Refining a helical minibinder against a CopY family regulator

A single tyrosine stands among the leucines, alanines and charged side chains of a mostly helical site on the target, a bacterial CopY family transcriptional regulator. A 67-residue minibinder was modelled against this site. Every structure and every verdict on binding here came from computation, with no experimental measurement behind it.

Target sequence: MAPLPNYRPRQLSLGPLETEILEIVWELGITTVKDVHERILSDPNRELAYTSVTTVLRRLTDKGWLTCNKQERAFYWQALLTREQAQAILAYDRLNRFLAIGNPDIVASFADSLDTASLDQIDAIASRLDAIRRQREGQQ

Starting binder sequence: SREALRRARKVARKAKRVLDRIDAVVREFGLDGLEDEDLRQLRRIHEDVYRAAVAHIAELERELARQ

In silico complex, binder last:
Amino acid sequence: MAPLPNYRPRQLSLGPLETEILEIVWELGITTVKDVHERILSDPNRELAYTSVTTVLRRLTDKGWLTCNKQERAFYWQALLTREQAQAILAYDRLNRFLAIGNPDIVASFADSLDTASLDQIDAIASRLDAIRRQREGQQ
Amino acid sequence: SREALRRARKVARKAKRVLDRIDAVVREFGLDGLEDEDLRQLRRIHEDVYRAAVAHIAELERELARQ
Repeated sequence: MAPLPNYRPRQLSLGPLETEILEIVWELGITTVKDVHERILSDPNRELAYTSVTTVLRRLTDKGWLTCNKQERAFYWQALLTREQAQAILAYDRLNRFLAIGNPDIVASFADSLDTASLDQIDAIASRLDAIRRQREGQQ
Repeated sequence: SREALRRARKVARKAKRVLDRIDAVVREFGLDGLEDEDLRQLRRIHEDVYRAAVAHIAELERELARQ
């Protein structure tokens, strides 16, 4: 997981449509309302008004997730963070909220899984390091 | 609440267990363990979890002491 970035959006909370559109912006890169709208409508089960895309892009900009640039004839939008950086910030924020307010079942489930996977990874690393050490000792 | 405090202490204890295992690997393998990037990343993550849990415990203890 990447280290936490220096930049943090002003408002981290994202609704379902905001999350969907932000993901599309990461997918498309520098993009327009038209391109985002067309990408959403490529799913035959989705319906969304063009003006709803514009409103959400502006809201994501106000929250600090996107920047909007006007080039002579059009507005262009791009993400201020990579998907990986955003995932790190949101995961860390979710952990802090879980510890502060968290639903007992969710916190218990997180705590129960926290050390199991990490201890397995550490054991695998130790095995690799042991193999390297034994190879060195066998060559000497 | 006391239940929230118990949960935060559980998270801190589990993160500390992971950190102690990492320390044991570094003690056994020396510089190879200290310089292993996967192990460094696991340490950073669990130090962050541990610090957050300890801070939350302290906040909850202060709240209970006011009652």

The starting binder used mainly its first and third helices. Its V18, I22, V25, F29 and L39 covered a strip of the target running from L119 through I122, I125 and A126 to L129. Around them, binder K10, K14, R17 and R21 paired with the target's D112, D115 and D123, while binder E28, D32, D36 and D38 paired with its R128, R133 and R136. Each candidate added mutations to the reference, the best binder so far, and was compared with it.

The first candidate carried E28D, F29W and L42V, and the model predicted greatly impaired binding. Binder E28 had formed a salt bridge with target R133, F29 had rested on A126, L129, D130 and R133, and L42 had touched Q121. The variant could not be placed reliably. Shorter reach at 28 and 42 or a bulkier ring at 29 might each have been responsible.

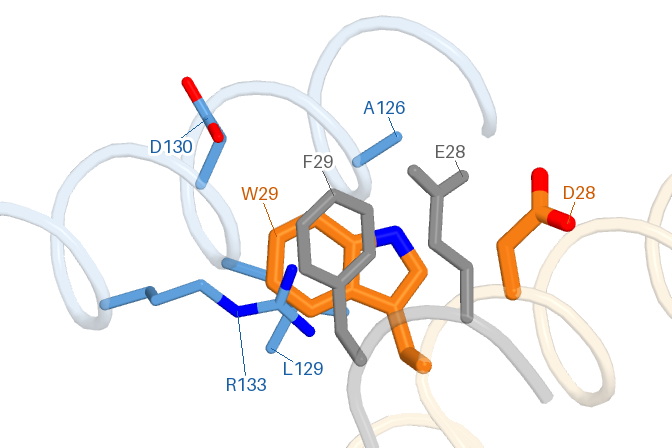
F29W and E28D near target A126, L129, D130 and R133, with old side chains in gray, new ones in orange and target residues in blue. Here and below, any dashes link polar atoms that lie close in one sampled model; the text follows the consensus of the predictions, so the two can differ.

For K14R with V25A, the model suggested lower affinity than before. Binder K14 had bridged the target's D112 and D115, and V25 had covered A126. Arginine keeps the charge but changes its shape, while alanine gives up nonpolar surface. With no dependable pose, the two effects could not be separated.

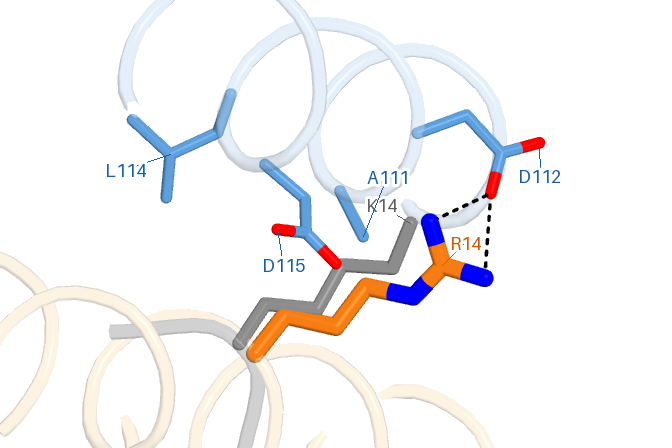
K14R beside target A111, D112, L114 and D115.

R17K, L39I and H46I together gave a binder predicted to be much looser than the reference. Binder R17 had paired with target D115, L39 had lain against I122 and I125, and H46 had hydrogen-bonded to S118. Isoleucine cannot make that bond, which offered one possible cause, although the variant's position on the target was uncertain.

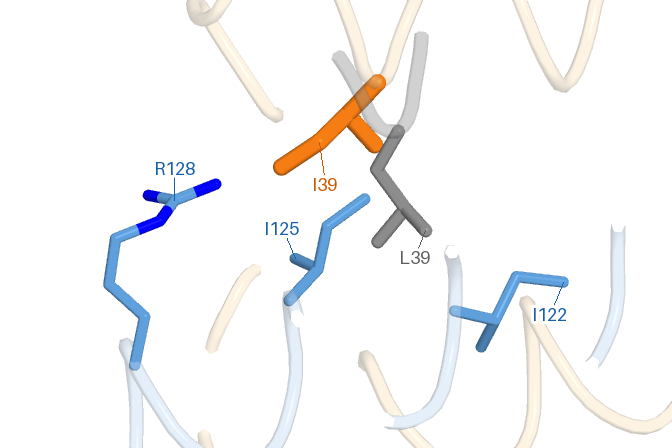
L39I, laid onto the earlier design's pose, with target I122, I125 and R128.

Relative to the reference, V11I strengthened the predicted association. The valine, in the binder's first helix, had only grazed target A111 and L114, whereas isoleucine settled against F110 and A111. One extra carbon apparently helped fill a nonpolar gap. Binder R7 also reached target A108, and R51 reached Y92, the site's tyrosine. This candidate became the reference.

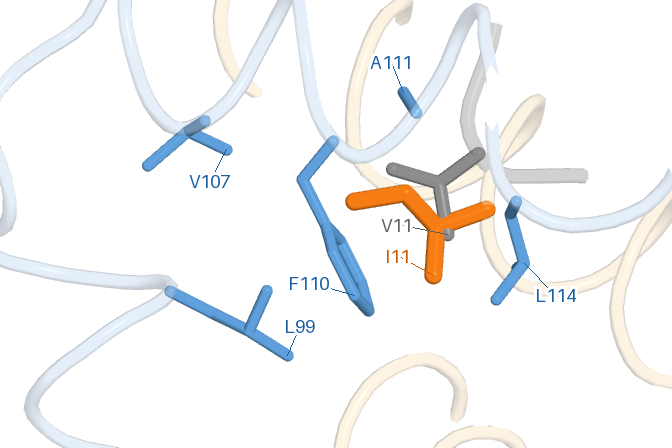
V11I among target L99, V107, F110, A111 and L114.

Per the model, A4R with H56I probably boosted affinity. Binder A4 had made no lasting contact, but arginine lay along target L99 and A100, the residues H56 had touched. I56, in the third helix, met Y92, L95, N96 and L99, a largely nonpolar patch that plausibly suited isoleucine better than histidine. Nearby, binder A55 gained Y92, R51 moved from Y92 to A88, and R7 lost A108. Both mutations were carried forward, their separate contributions unknown.

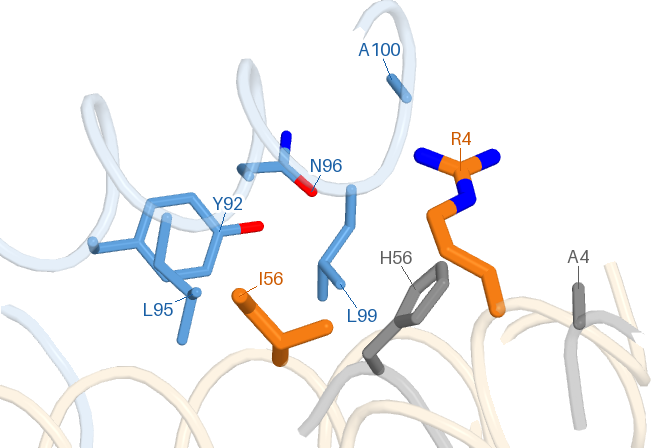
H56I and A4R against target Y92, L95, N96, L99 and A100.

The model's verdict on E3R, R7Y and D48L was improved binding. Binder Y7 covered target V107 and A108, where arginine had held only V107. L48 rested on Q87 instead of the aspartate's A91, and R3 merely brushed P104, while binder L42 gained I122. Replacing two charged side chains with an aromatic and an aliphatic one may have improved packing, though no mutation was tested alone. All three entered the reference.

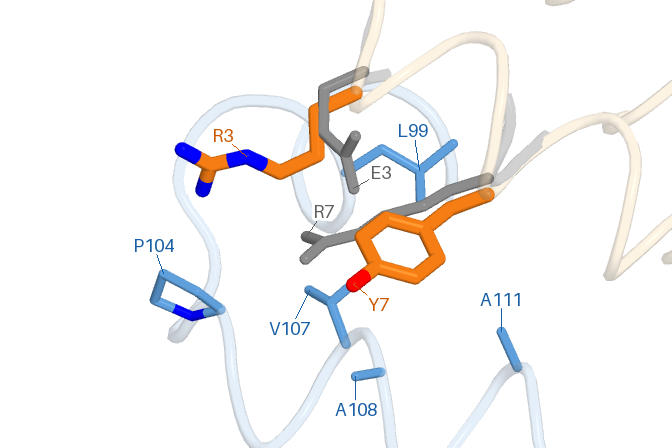
R7Y and E3R near target L99, P104, V107, A108 and A111.

With A55V and L64I, the model suggested that affinity stayed about where it was. Binder V55 touched target L4 and Y92 just as alanine had, and position 64 remained out of steady contact. Binder E59 gained a hydrogen bond to Y92, but A52 lost A91, perhaps an even trade. Neither mutation was kept.

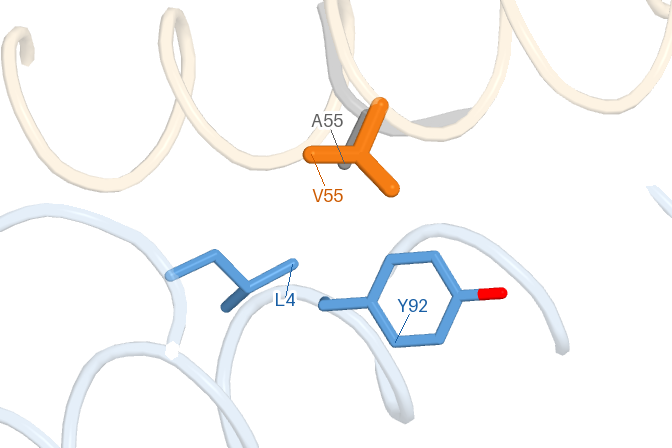
A55V beside target L4 and Y92.

D36E yielded a binder likely on par with the reference in the model. This loop residue lost its salt bridge to target R128, as did binder D38, and D32 lost its bridge to R136. Binder E35, however, picked up R128 and I125. A neighboring acid could apparently stand in, and the reference kept D36.

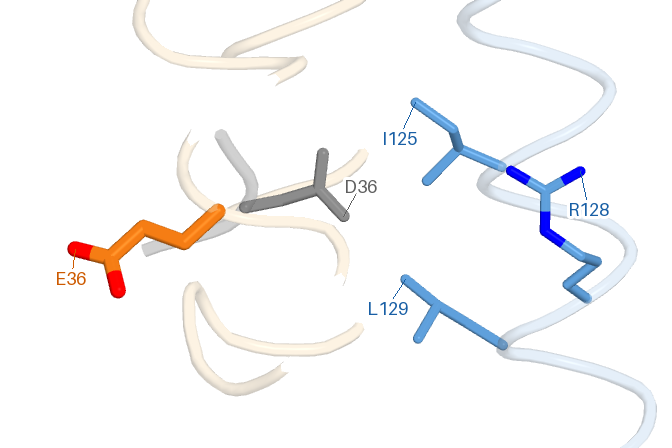
D36E near target I125, R128 and L129.

R17N with H46Q greatly weakened the predicted association. Binder Q46 preserved the hydrogen bond to target S118, but the short, neutral N17 gave up both the salt bridge to D115 and the contact with L119. Binder V25 and L39 also slipped off A126 and I122, respectively. The loss of arginine was the more obvious suspect, although glutamine could have contributed.

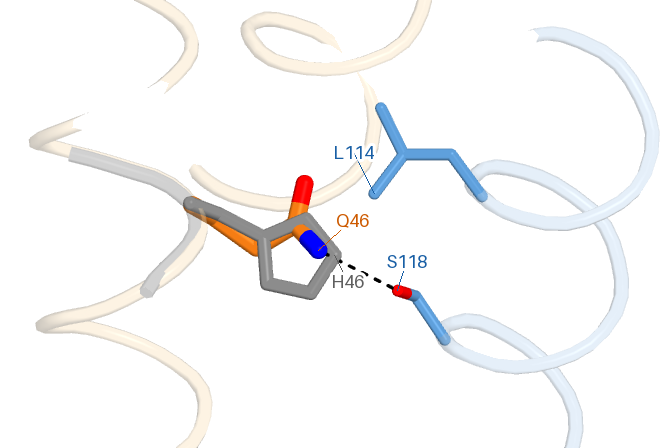
H46Q beside target L114 and S118.

Per the model, D38E, R51N and L64I probably left affinity little changed. Binder E38 retained the aspartate's contacts with target I125 and R128, and I64 made no steady contact. R51 had touched the target's M1, A2, L4 and A88 and hydrogen-bonded to the A2 backbone, whereas asparagine only skimmed M1 and A2. Those contacts seemed to count for little, and the reference stood.

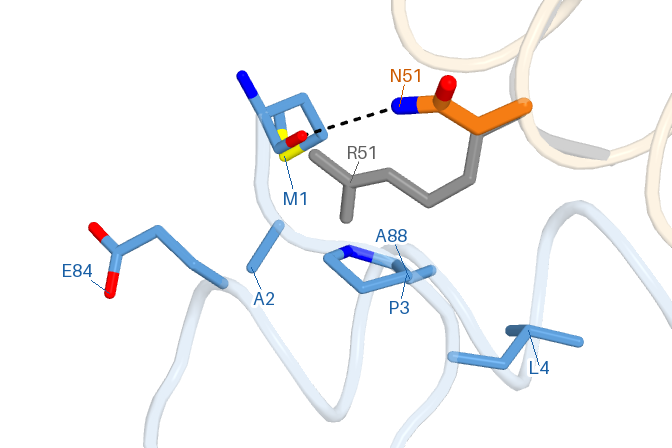
R51N near target M1, A2, P3, L4, E84 and A88.

The prediction for I22V with A24E was essentially unaltered binding. The smaller valine still reached target I122, and binder position 24 had no lasting partner before or after. Binder L42 gained S118 while R17 lost L119. The slight trimming at 22 appeared tolerable, but the pair was not adopted.

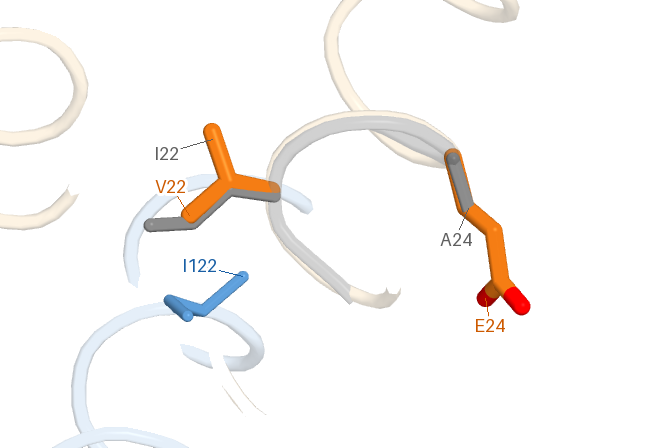
I22V and A24E with target I122.

The model suggested that D38E with A55V left affinity roughly as before. Binder E38 kept the charge needed to pair with target R128, and V55 stayed on L4 and Y92. Once more E59 gained Y92 as A52 lost A91, and the reference was unchanged.

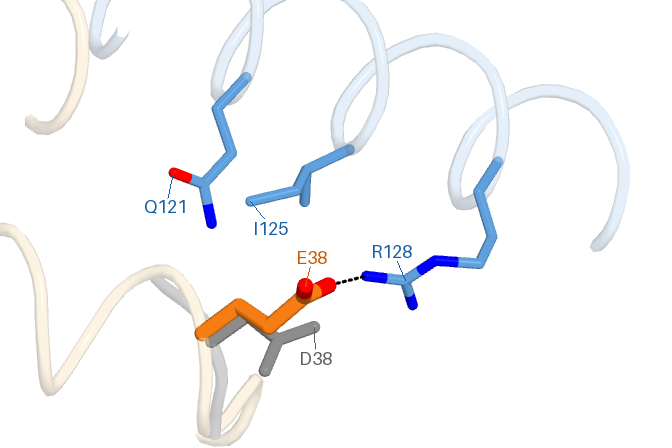
D38E beside target Q121, I125 and R128.

Combining D38E, V49I and A55V gave a binder predicted to be level with the reference. Binder I49 made firm contact with target L114, which valine had hardly reached, while the other changes repeated the preceding pattern. Unlike at position 11, lengthening a valine brought no evident benefit, and the contacts did not explain why. The candidate was set aside.

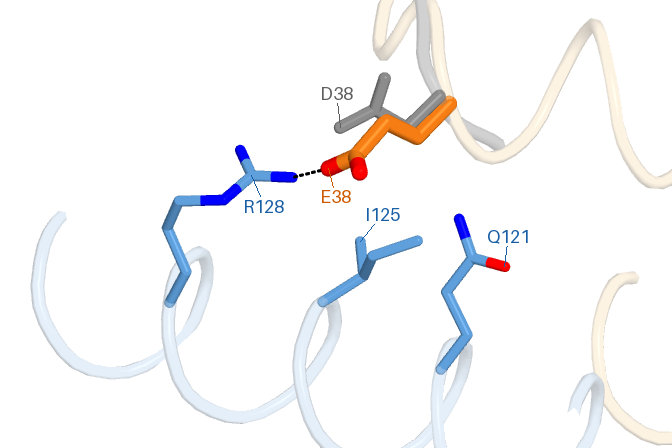
D38E with target Q121, I125 and R128.

Relative to the reference, L48F weakened the computed association. The ring kept the leucine's contact with target Q87 and added A91, but binder R51 lost its hydrogen bond to the A2 backbone. That loss alone was a poor explanation, since the candidate containing R51N had tolerated it. The larger, stiffer side chain may simply have fitted less well, and leucine stayed.

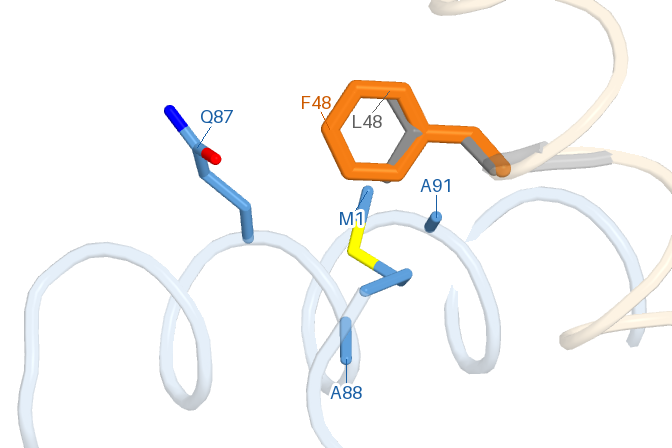
L48F among target M1, Q87, A88 and A91.

Per the model, K14E, F29Y and H46S probably lowered affinity sharply. No trustworthy pose emerged. Binder K14 had paired with target D115 and hydrogen-bonded to the D112 backbone, so glutamate would have put a negative charge beside two acids. Tyrosine also added a hydroxyl to the ring that had lain on L129, and serine might have been too short to reach S118.

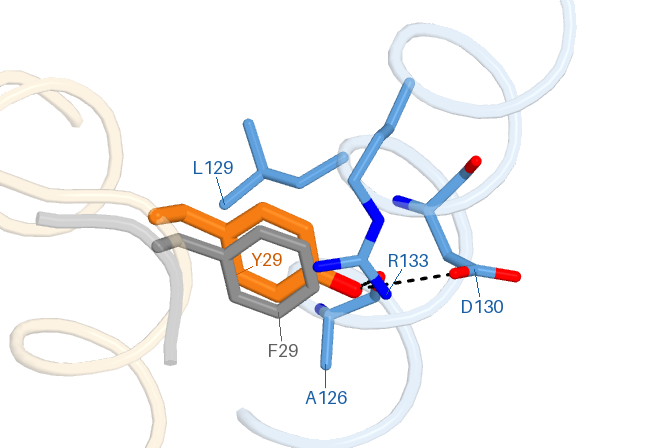
F29Y near target A126, L129, D130 and R133.

For R21M, E28D and D38G, the model predicted severely impaired binding and could not settle on a pose. The original residues had formed salt bridges with target D123, R133 and R128, respectively. Methionine and glycine removed two of those charges and aspartate shortened the third side chain. Glycine may also have destabilized the binder's third helix.

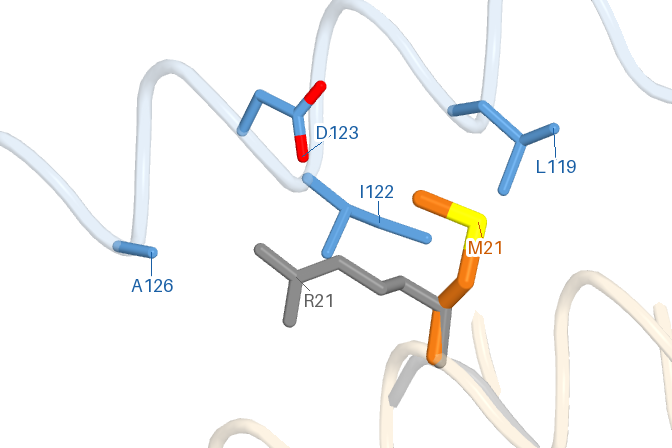
R21M, laid onto the earlier design's pose, with target L119, I122, D123 and A126.

The model suggested that A8F, L42S and E47Y left affinity far lower than before. Binder F8 reached target L99 and V107, but R4 lost L99 and A100, and Y7 lost V107, as though the new ring had displaced its neighbors. S42 scarcely touched Q121 and I122, which leucine had covered, and Y47 traded the glutamate's contact with M1 for a faint one with L4. New contacts from binder L48 to Y92 and V49 to F110 evidently did not compensate.

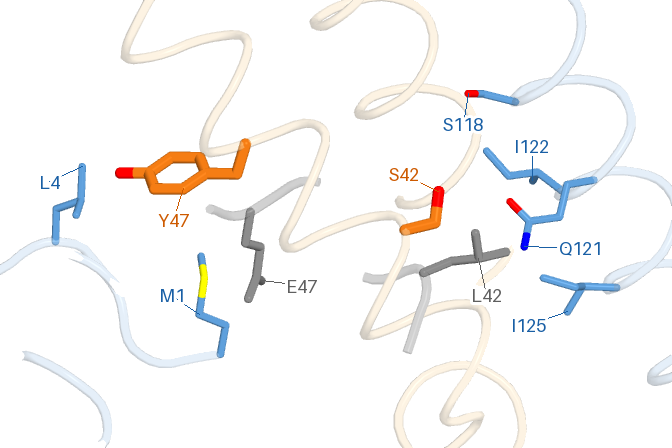
L42S and E47Y with target M1, L4, S118, Q121, I122 and I125.

D38E with E47G produced a binder likely comparable to the reference, according to the model. Binder E38 kept target I125 and R128 and added a hydrogen bond to Q121, while G47 largely let go of M1. Either both effects were small or they cancelled, and neither mutation was retained.

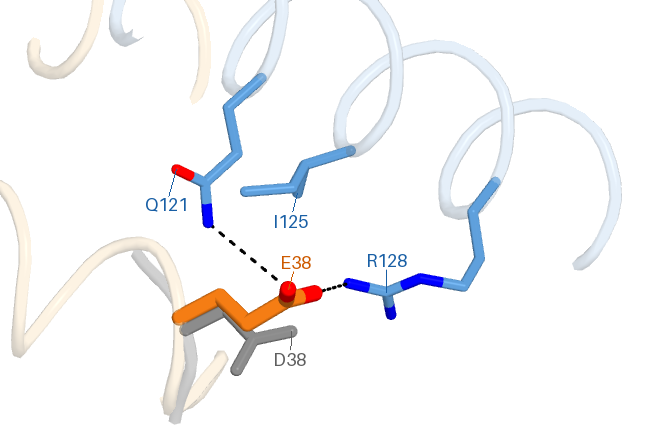
D38E alongside target Q121, I125 and R128.

R51N alone did not appreciably alter the predicted association. Asparagine kept contact with target M1 but lost A2, L4, A88 and the backbone hydrogen bond. The arginine's hold on the target's N-terminal loop thus appeared dispensable, perhaps because chain ends tend to be mobile. The reference kept R51.

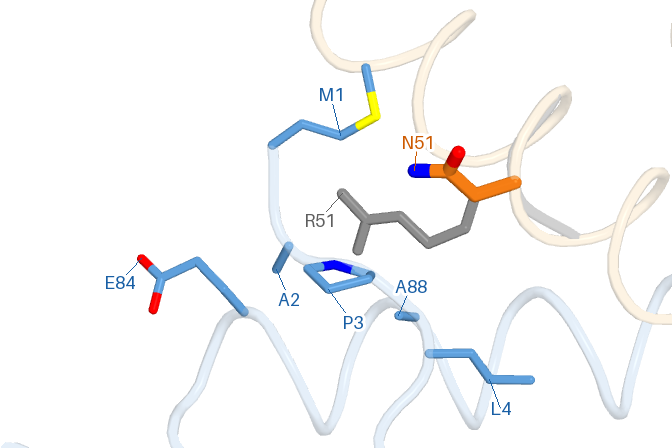
R51N with target M1, A2, P3, L4, E84 and A88.

The best design overall carried E3R, A4R, R7Y, V11I, D48L and H56I. It had a confidently modelled interface and was predicted to bind far better than the starting binder.

Final binder sequence: SRRRLRYARKIARKAKRVLDRIDAVVREFGLDGLEDEDLRQLRRIHELVYRAAVAIIAELERELARQ

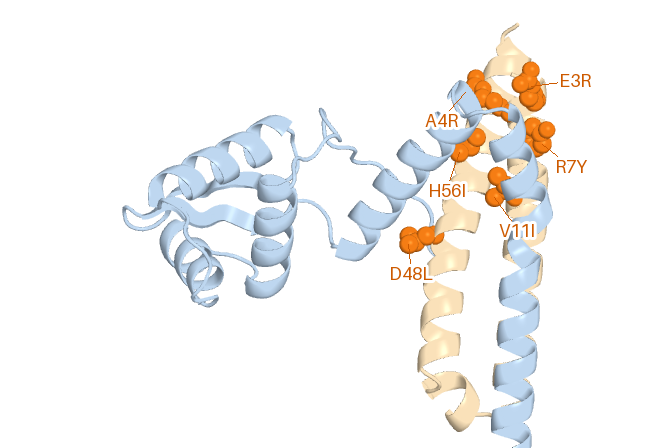
The final complex, with the target in pale blue, the binder in pale orange and the side chains that differ from the start as orange spheres.

The predictions favored a binder that preserved its original contacts and extended its packing over the target surface from Y92 to L114. Isoleucine at binder position 11, against F110 and A111, was the one gain traced to a single mutation. Isoleucine at 56 with arginine at 4, and tyrosine at 7 with leucine at 48 and arginine at 3, were favored as groups.

Along the original interface, the predictions favored nonpolar side chains at binder positions 22, 25, 29, 39 and 42, positive ones at 14, 17 and 21 facing the target's aspartates, and acids at 28 and around 38 facing its arginines. Histidine at 46, opposite S118, was also best left alone. Most of this evidence came from combined mutations, so it supported the pattern more firmly than any single residue. Modest changes at 22, 36, 38, 49 and 55 were tolerated, as were shorter side chains at 47 and 51. The predictions argued against phenylalanine at 48 and, less directly, against a large ring at 8, a small polar residue at 42, and removing or reversing the charges that faced D115 and D123.